Biochemist: The target is a Tsi6 domain-containing protein from Rheinheimera, with this sequence: MGTKRDMLDQQLLSAAFESINTHLKYEKGNLGLEIIRSQLQWLLDYARGNTLTGSKLKDIALGQLAMREVETLDMELAEKLYEIQSVVNEIK

The starting nanobody is: QVQLVESGGGLVQAGGSLRLSCAASGYTDGIIILGWFRQAPGKEREGVAAMFVSDGKTLYADSVKGRFTISRDKGKNTVYLQMDSLKPEDTATYYCAAITNDPGGLLTFQWGQGTQVTVSS

Modelled complex:
Amino acid sequence: MGTKRDMLDQQLLSAAFESINTHLKYEKGNLGLEIIRSQLQWLLDYARGNTLTGSKLKDIALGQLAMREVETLDMELAEKLYEIQSVVNEIK
Amino acid sequence: QVQLVESGGGLVQAGGSLRLSCAASGYTDGIIILGWFRQAPGKEREGVAAMFVSDGKTLYADSVKGRFTISRDKGKNTVYLQMDSLKPEDTATYYCAAITNDPGGLLTFQWGQGTQVTVSS
């Protein structure tokens, strides 16, 4: 009964989500960070079984967004996003 | 590979409106996000608006919420940015951007050439 959802680390997702929210307090209106937050929220809902399908897994672009928007701000967060993207790439 | 072509820029008075268009061509089946970025002289590029192709969800920078609207022409990969209540601070080169999932499984960022928007007081 292992599922694609089980491969996603909910603690890692939650940590990244908290970190992105902290950055958005100081980087208000940063669209790249807003997109990252939106995709992390969707992944959390998916991992928790709160979405109907995994069809949006192919839309996850955390790796590219982290490279362009996050590395100069917070490399630790960027590395979390890369790790999450790697798992998404395996299950999508 | 995706090509993006912007149009609709120009000079407009404060309080006025402009509508930007971005036509995508080439390998458009892999586009997952279409959006708009802008860069004013001496400033870093910033995101303005984005749309997820799969479900049409939109996101906006706080500075443009309520004034700018991103929309898409169904059946084509053309995205629009309706810009209302323009301010001098909106003066910038506006770029269409796409995040694309290529056939090899790589995500890539693609940019258009940019179109100038100048808002006079």

Structural biologist: The structures are computed, so every effect on binding is a prediction rather than a measurement.

Biochemist: Numbering each chain sequentially, the first candidate carries p.Leu59Tyr in the nanobody's CDR2. How does it compare with the starting design, our reference?

Structural biologist: Its predicted affinity is much lower. The binder's Leu59 rests against the target's Glu34 and Ile35, whereas the tyrosine version has no reliably placed complex. The polar hydroxyl may be hard to accommodate there, though that is only an inference. Leucine stays.

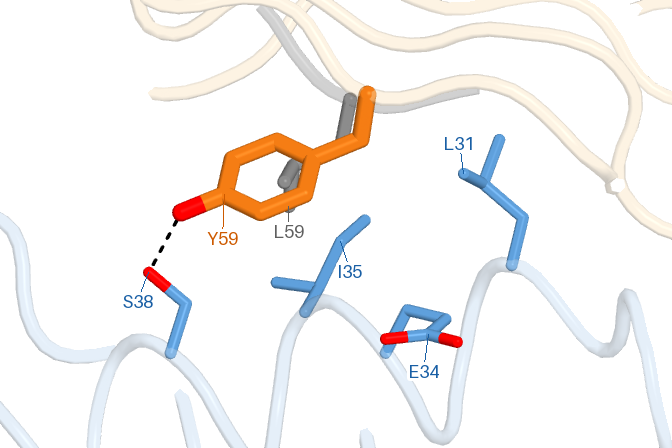
The p.Leu59Tyr site with target Leu31, Glu34, Ile35 and Ser38, showing the old side chain in gray, the new one in orange and target residues in blue. Throughout, dashed lines are the polar contacts of just the one model drawn; the text counts only contacts that most of the models share.

Biochemist: What about p.Ile33Thr, in CDR1?

Structural biologist: That replacement is predicted to diminish binding sharply. The binder's Ile33 only grazes the target's Ile35 and Gln39, yet with threonine the binding arrangement becomes uncertain. Such light contact hardly explains the loss. Perhaps a larger, nonpolar side chain helps hold the loop in shape.

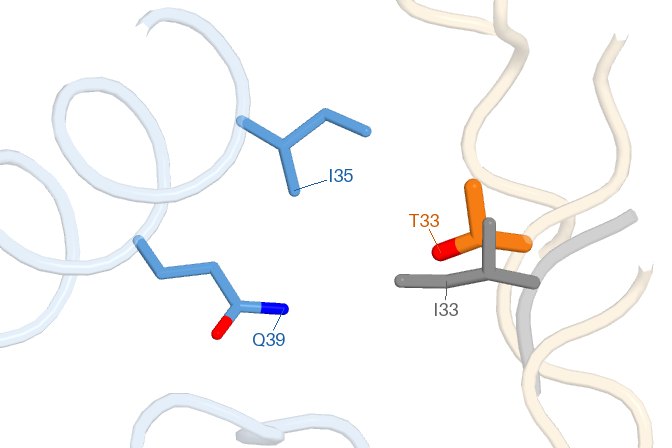
The p.Ile33Thr replacement beside target Ile35 and Gln39.

Biochemist: And p.Leu107Val, in CDR3?

Structural biologist: This candidate is expected to be a much stronger binder, and it becomes the reference. Like leucine, valine lies against the target's Ala61 and Gln64 and makes a backbone hydrogen bond to Gln64. The gain appears nearby, where the backbone of the binder's Gly105 now hydrogen-bonds to the target's Lys92. Valine is shorter and branches closer to the main chain, so it may let the loop settle into a better fit.

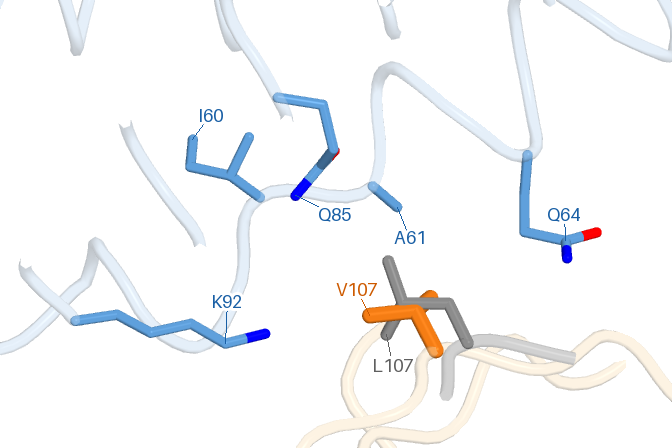
The p.Leu107Val site with target Ile60, Ala61, Gln64, Gln85 and Lys92.

Biochemist: With Val107 carried forward, what does p.Ile32Tyr do in CDR1?

Structural biologist: Predicted affinity decreases steeply. The binder's Ile32 sits against the target's Asp59, and with tyrosine the model finds no dependable way to seat the nanobody. A long, rigid aromatic side chain may need more room than this spot offers.

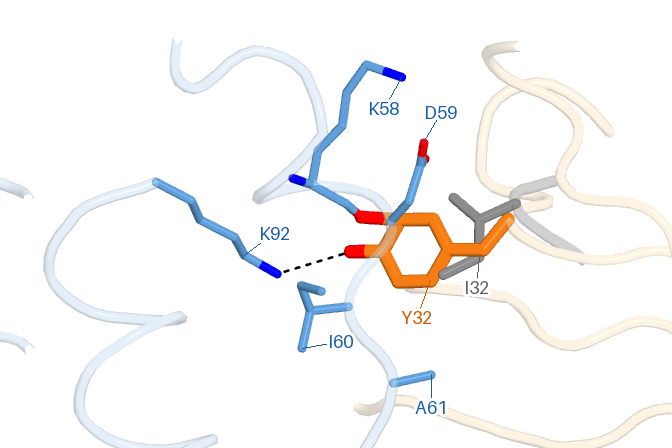
A view of p.Ile32Tyr with target Lys58, Asp59, Ile60, Ala61 and Lys92.

Biochemist: How does p.Ala50Arg fare in CDR2?

Structural biologist: It is expected to give a far weaker binder. The methyl group of the binder's Ala50 meets the target's Leu31 and Ile35, a hydrophobic patch. No convincing complex emerges with arginine, plausibly because it pushes both bulk and charge into a snug, nonpolar space.

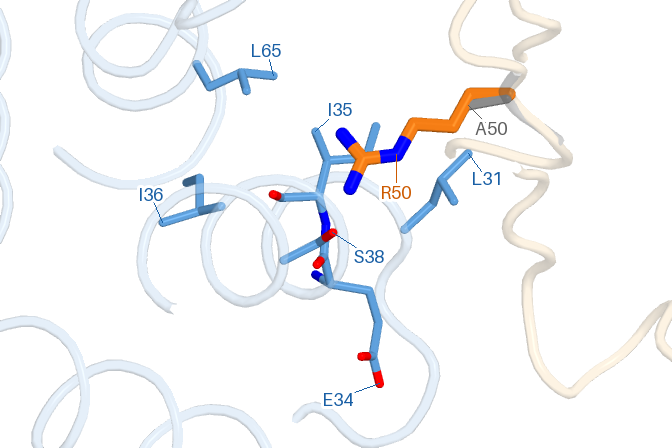
The p.Ala50Arg candidate overlaid on the reference pose, with target residues including Leu31, Glu34 and Ile35.

Biochemist: Staying in CDR2, what happens with p.Phe52Ile?

Structural biologist: Predicted affinity is lower. The binder's Phe52 lies across the target's Ile35 and Gln39, while isoleucine gives up both and touches the target's Asp59 instead. Being hydrophobic seems insufficient here, and the reach and broad face of the ring probably matter.

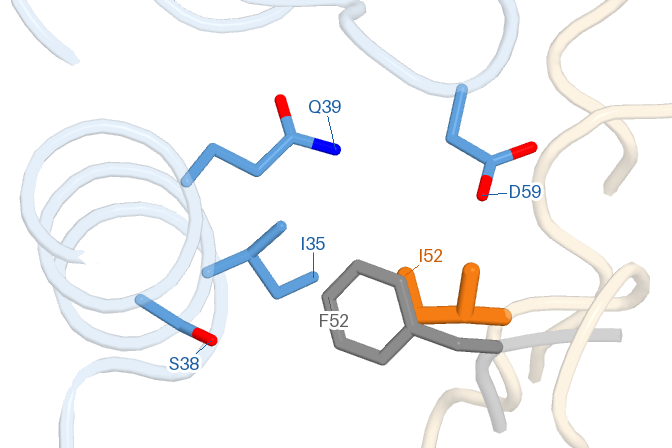
The p.Phe52Ile site with target Ile35, Ser38, Gln39 and Asp59.

Biochemist: What is the effect of p.Ile32Val in CDR1?

Structural biologist: Predicted affinity is essentially unchanged. Valine keeps the contact that isoleucine makes with the target's Asp59. Both are compact and branched at the beta carbon, and isoleucine's extra carbon appears dispensable. With nothing gained, the reference keeps Ile32.

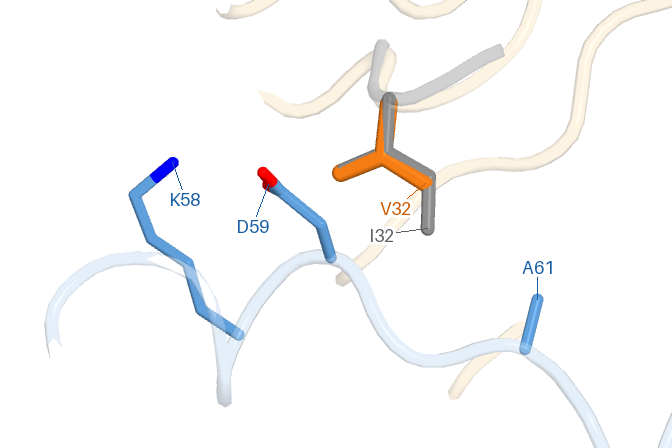
The p.Ile32Val replacement near target Lys58, Asp59 and Ala61.

Biochemist: And p.Gly105Tyr, in CDR3?

Structural biologist: It is predicted to diminish binding. Glycine's backbone hydrogen bond to the target's Lys92 disappears, and tyrosine finds no lasting partner in return. The binder's Leu59 also loses touch with the target's Glu34, as does its Val107 with the target's Ala61. Glycine can adopt backbone angles that other residues resist, so replacing it may reshape the loop and shift the nanobody.

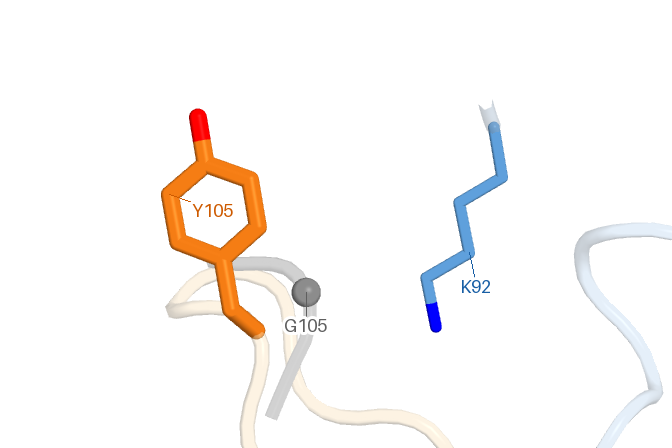
A close view of p.Gly105Tyr with target Lys92.

Biochemist: In the same loop, how does p.Asn101Asp turn out?

Structural biologist: Predicted affinity is far lower. In the reference, the binder's Asn101 hydrogen-bonds to the backbone of the target's Lys58, but the aspartate candidate cannot be placed with confidence. Aspartate has nearly the same shape, yet it is charged and lacks the amide's hydrogen-bond donor. If asparagine donates to a backbone carbonyl, aspartate could not stand in for it.

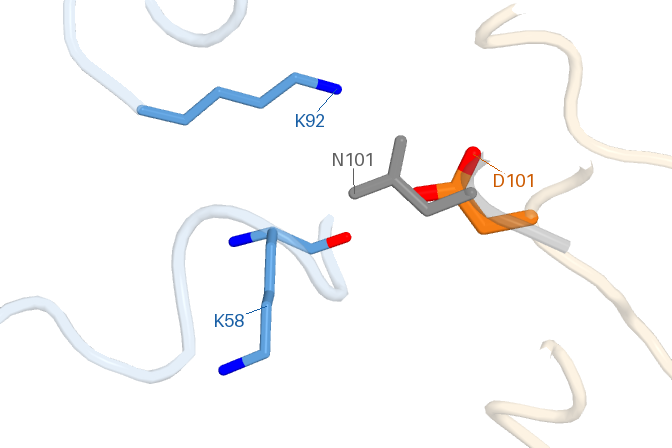
The p.Asn101Asp site with target Lys58 and Lys92.

Biochemist: What does p.Gly105Arg do, also in CDR3?

Structural biologist: This candidate is expected to be a weaker binder. The backbone hydrogen bond to the target's Lys92 is lost again, and arginine makes no consistent contact with the target. Two quite different side chains have the same effect, which suggests that the loop benefits from glycine's small size or flexibility.

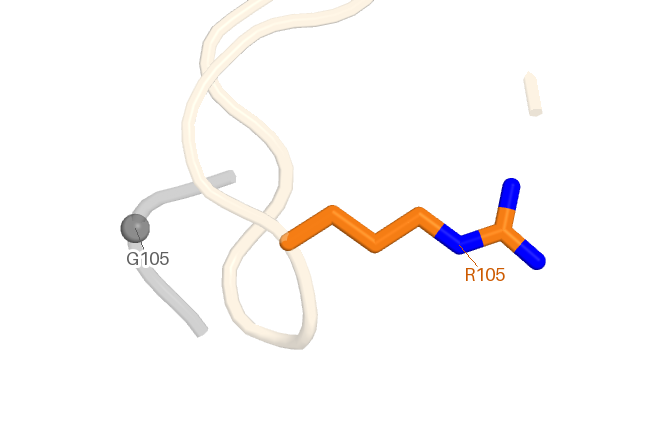
The p.Gly105Arg site, with the reference binder overlaid on the candidate's pose.

Biochemist: Back in CDR1, what about p.Ile32Phe?

Structural biologist: Predicted affinity decreases greatly. Where isoleucine leans on the target's Asp59, phenylalanine leaves the complex poorly defined. Since tyrosine behaves the same way and valine is tolerated, the ring's bulk is a likelier problem at this position than the hydroxyl.

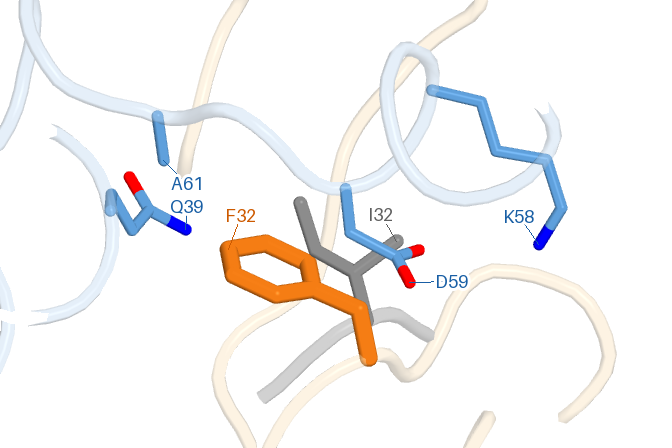
A view of p.Ile32Phe with target Gln39, Lys58, Asp59 and Ala61.

Biochemist: How does the CDR2 replacement p.Leu59Lys compare with the reference?

Structural biologist: It is predicted to diminish binding severely. Leucine covers the target's Glu34 and Ile35, and lysine yields no trustworthy arrangement. One might anticipate a salt bridge to that glutamate, but a nearby opposite charge does not guarantee one. This position probably depends on nonpolar packing, where burying a charge is costly.

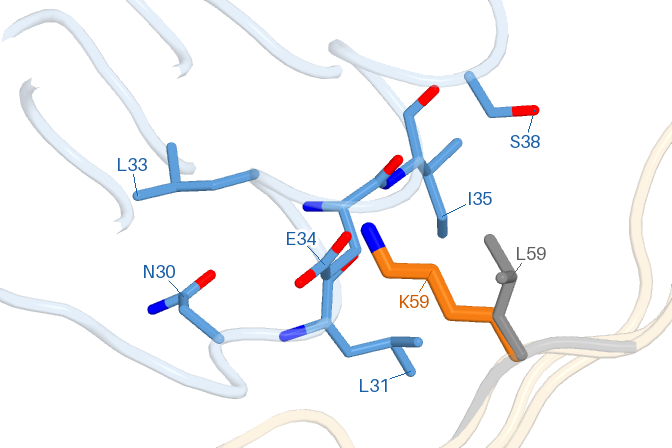
The p.Leu59Lys candidate overlaid on the reference pose, with target residues including Leu31, Glu34, Ile35 and Ser38.

Biochemist: And p.Asn101Gln, in CDR3?

Structural biologist: That is expected to be a much weaker binder. Glutamine retains the amide with which asparagine reaches the backbone of the target's Lys58, yet the nanobody's placement becomes unreliable. Its extra methylene may carry the amide out of position. Together with the aspartate result, this suggests that both length and hydrogen-bonding chemistry count.

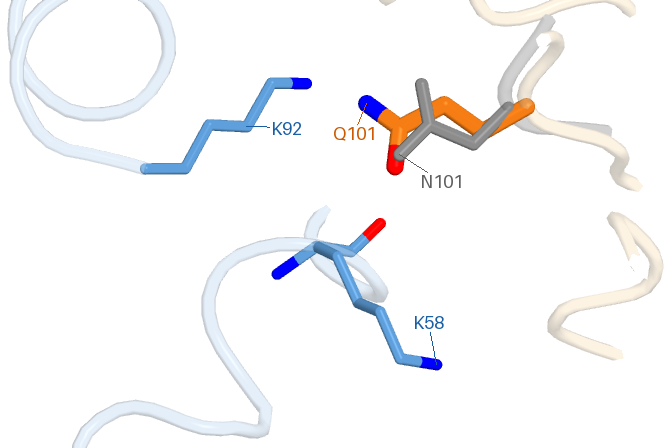
The p.Asn101Gln replacement with target Lys58 and Lys92.

Biochemist: What comes of p.Ile33Leu in CDR1?

Structural biologist: Predicted affinity stays about level, so Ile33 remains. Leucine brushes the target's Ile35 but no longer its Gln39. Elsewhere, the binder's Asp62 gains a hydrogen bond with the target's Gly29, backbone to backbone, without a clear net benefit. Tolerating leucine but not threonine fits a need for nonpolar bulk more than for one exact shape.

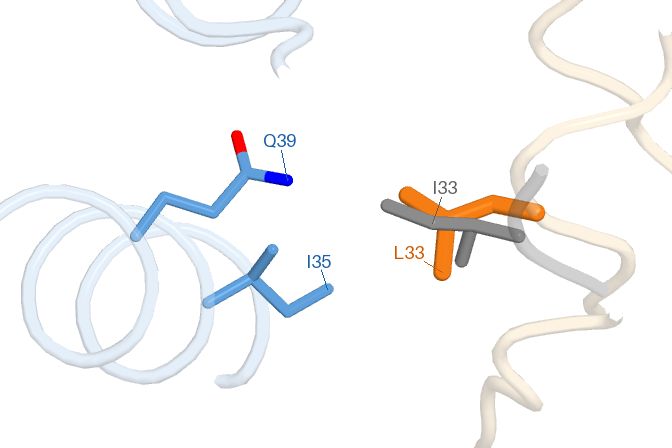
The p.Ile33Leu site beside target Ile35 and Gln39.

Biochemist: What about p.Ser54Trp, in CDR2?

Structural biologist: Predicted affinity decreases. The binder's Ser54 hydrogen-bonds to the target's Asp59, and tryptophan trades that bond for packing against the target's Lys56. The binder's Phe52 also picks up the target's Ser38. Apparently the added contact does not repay the loss of a well-placed hydroxyl beside a carboxylate.

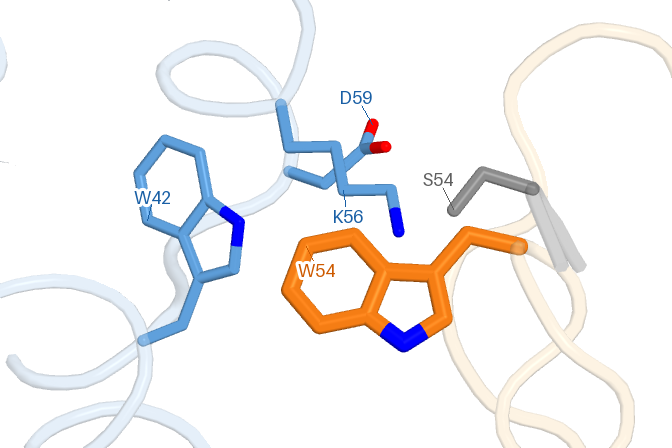
A close view of p.Ser54Trp with target Trp42, Lys56 and Asp59.

Biochemist: How does p.Leu34Ile fare in CDR1?

Structural biologist: It is expected to bind about as well as the reference. Neither side chain has a persistent contact with the target, and exchanging these similarly hydrophobic isomers seems to leave the binding surface undisturbed. The replacement is not carried forward.

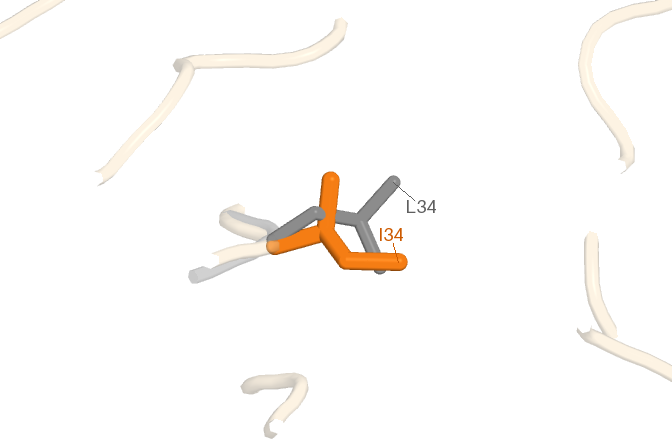
A close view of p.Leu34Ile in the nanobody.

Biochemist: And p.Phe109Trp, in CDR3?

Structural biologist: Predicted affinity is lower with tryptophan. The binder's Phe109 lies against the target's Arg68, and tryptophan keeps that contact while also reaching the target's Leu65. However, the hydrogen bond from the binder's Gly105 backbone to the target's Lys92 is lost. The larger ring may nudge CDR3 out of its preferred position, offsetting the local gain.

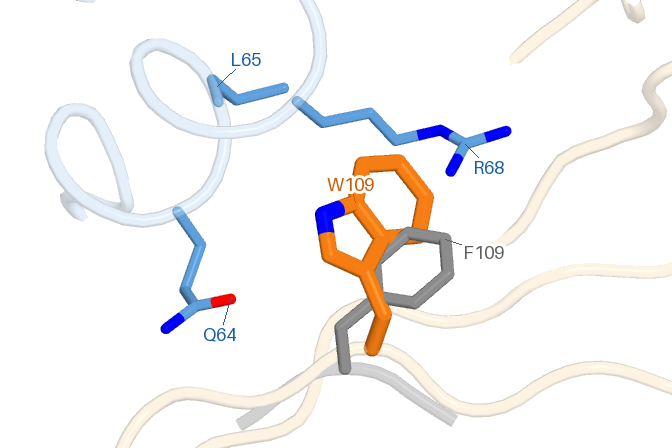
The p.Phe109Trp site with target Gln64, Leu65 and Arg68.

Biochemist: What does p.Phe52Val do in CDR2?

Structural biologist: It is predicted to diminish binding greatly. Phenylalanine's contacts with the target's Ile35 and Gln39 vanish, and valine holds on to nothing else on the target. Valine is smaller than isoleucine and costs more here, supporting the idea that this side chain has a gap to span.

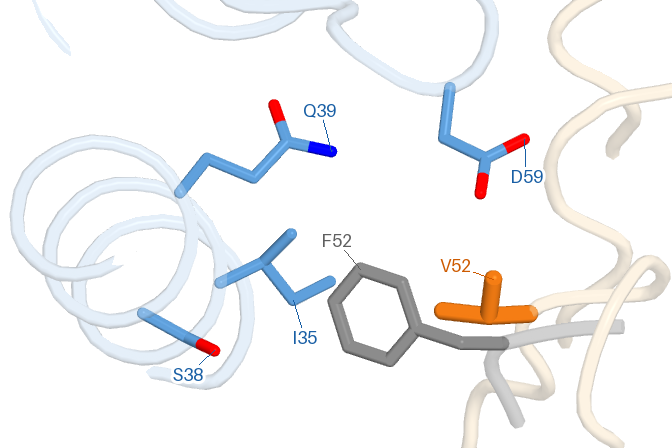
The p.Phe52Val replacement with target Ile35, Ser38, Gln39 and Asp59.

Biochemist: And p.Leu59Phe, in the same loop?

Structural biologist: This replacement is predicted to boost binding greatly, and the candidate becomes the reference. Phenylalanine keeps leucine's contacts with the target's Glu34 and Ile35 and extends to its Leu31 and Ser38. The binder's Phe52 now also meets the target's Asp59, and the binder's Asp62 forms a main-chain hydrogen bond with the target's Gly29. Packing against the target's Gln64 is gained by the binder's Ile99 and lost by its Val107.

The ring probably covers this face of the target helix more fully than leucine does. The contrast with tyrosine points to the hydroxyl as the liability, although that candidate still has Leu107, so the comparison is imperfect.

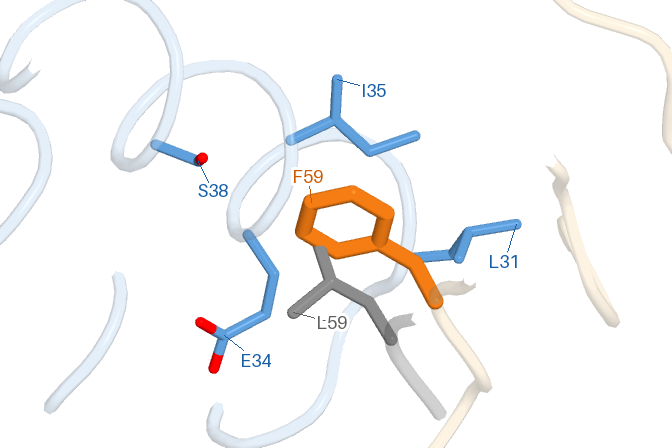
The p.Leu59Phe site with target Leu31, Glu34, Ile35 and Ser38.

Biochemist: Which design comes out best overall?

Structural biologist: The one carrying p.Leu59Phe/p.Leu107Val, which has a confidently modeled interface and a much higher predicted affinity than the starting nanobody. Its sequence is: QVQLVESGGGLVQAGGSLRLSCAASGYTDGIIILGWFRQAPGKEREGVAAMFVSDGKTFYADSVKGRFTISRDKGKNTVYLQMDSLKPEDTATYYCAAITNDPGGLVTFQWGQGTQVTVSS

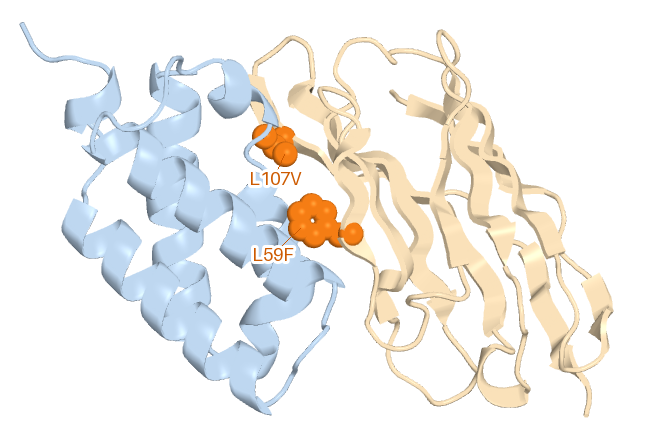
The whole final complex, with the target in pale blue, the binder in pale orange and the side chains that differ from the start as orange spheres.

Biochemist: So what does this target want from a binder?

Structural biologist: The predictions favor nonpolar coverage of the target helix running through Leu31, Ile35 and Gln39. The binder's CDR2 supplies it with phenylalanines at 52 and 59 and a small alanine at 50. In CDR3, the binder's Ile99, Val107 and Phe109 cover the target's Ala61, Gln64, Leu65 and Arg68, with valine preferred to leucine at 107. In CDR1, aliphatic residues suit the binder: isoleucine or valine at 32, and isoleucine or leucine at 33.

Around that packing, they favor precisely placed polar contacts. The binder's Ser54 pairs with the target's Asp59, its Asn101 with the target's Lys58 backbone and Lys92, and its Gly105 backbone with that same Lys92. The binder's Asp55 also forms a salt bridge with the target's Lys56, and its Lys57 a hydrogen bond with the target's Ser38, though no candidate tests their worth.

On the binder, the predictions argue against aromatic rings at 32, threonine at 33, arginine at 50, smaller branched residues at 52, and tyrosine or lysine at 59. They also disfavor tryptophan at 54 or 109, bulky residues at 105, and even close relatives of asparagine at 101. Extra bulk looks worthwhile where it extends nonpolar packing while leaving the surrounding hydrogen bonds intact.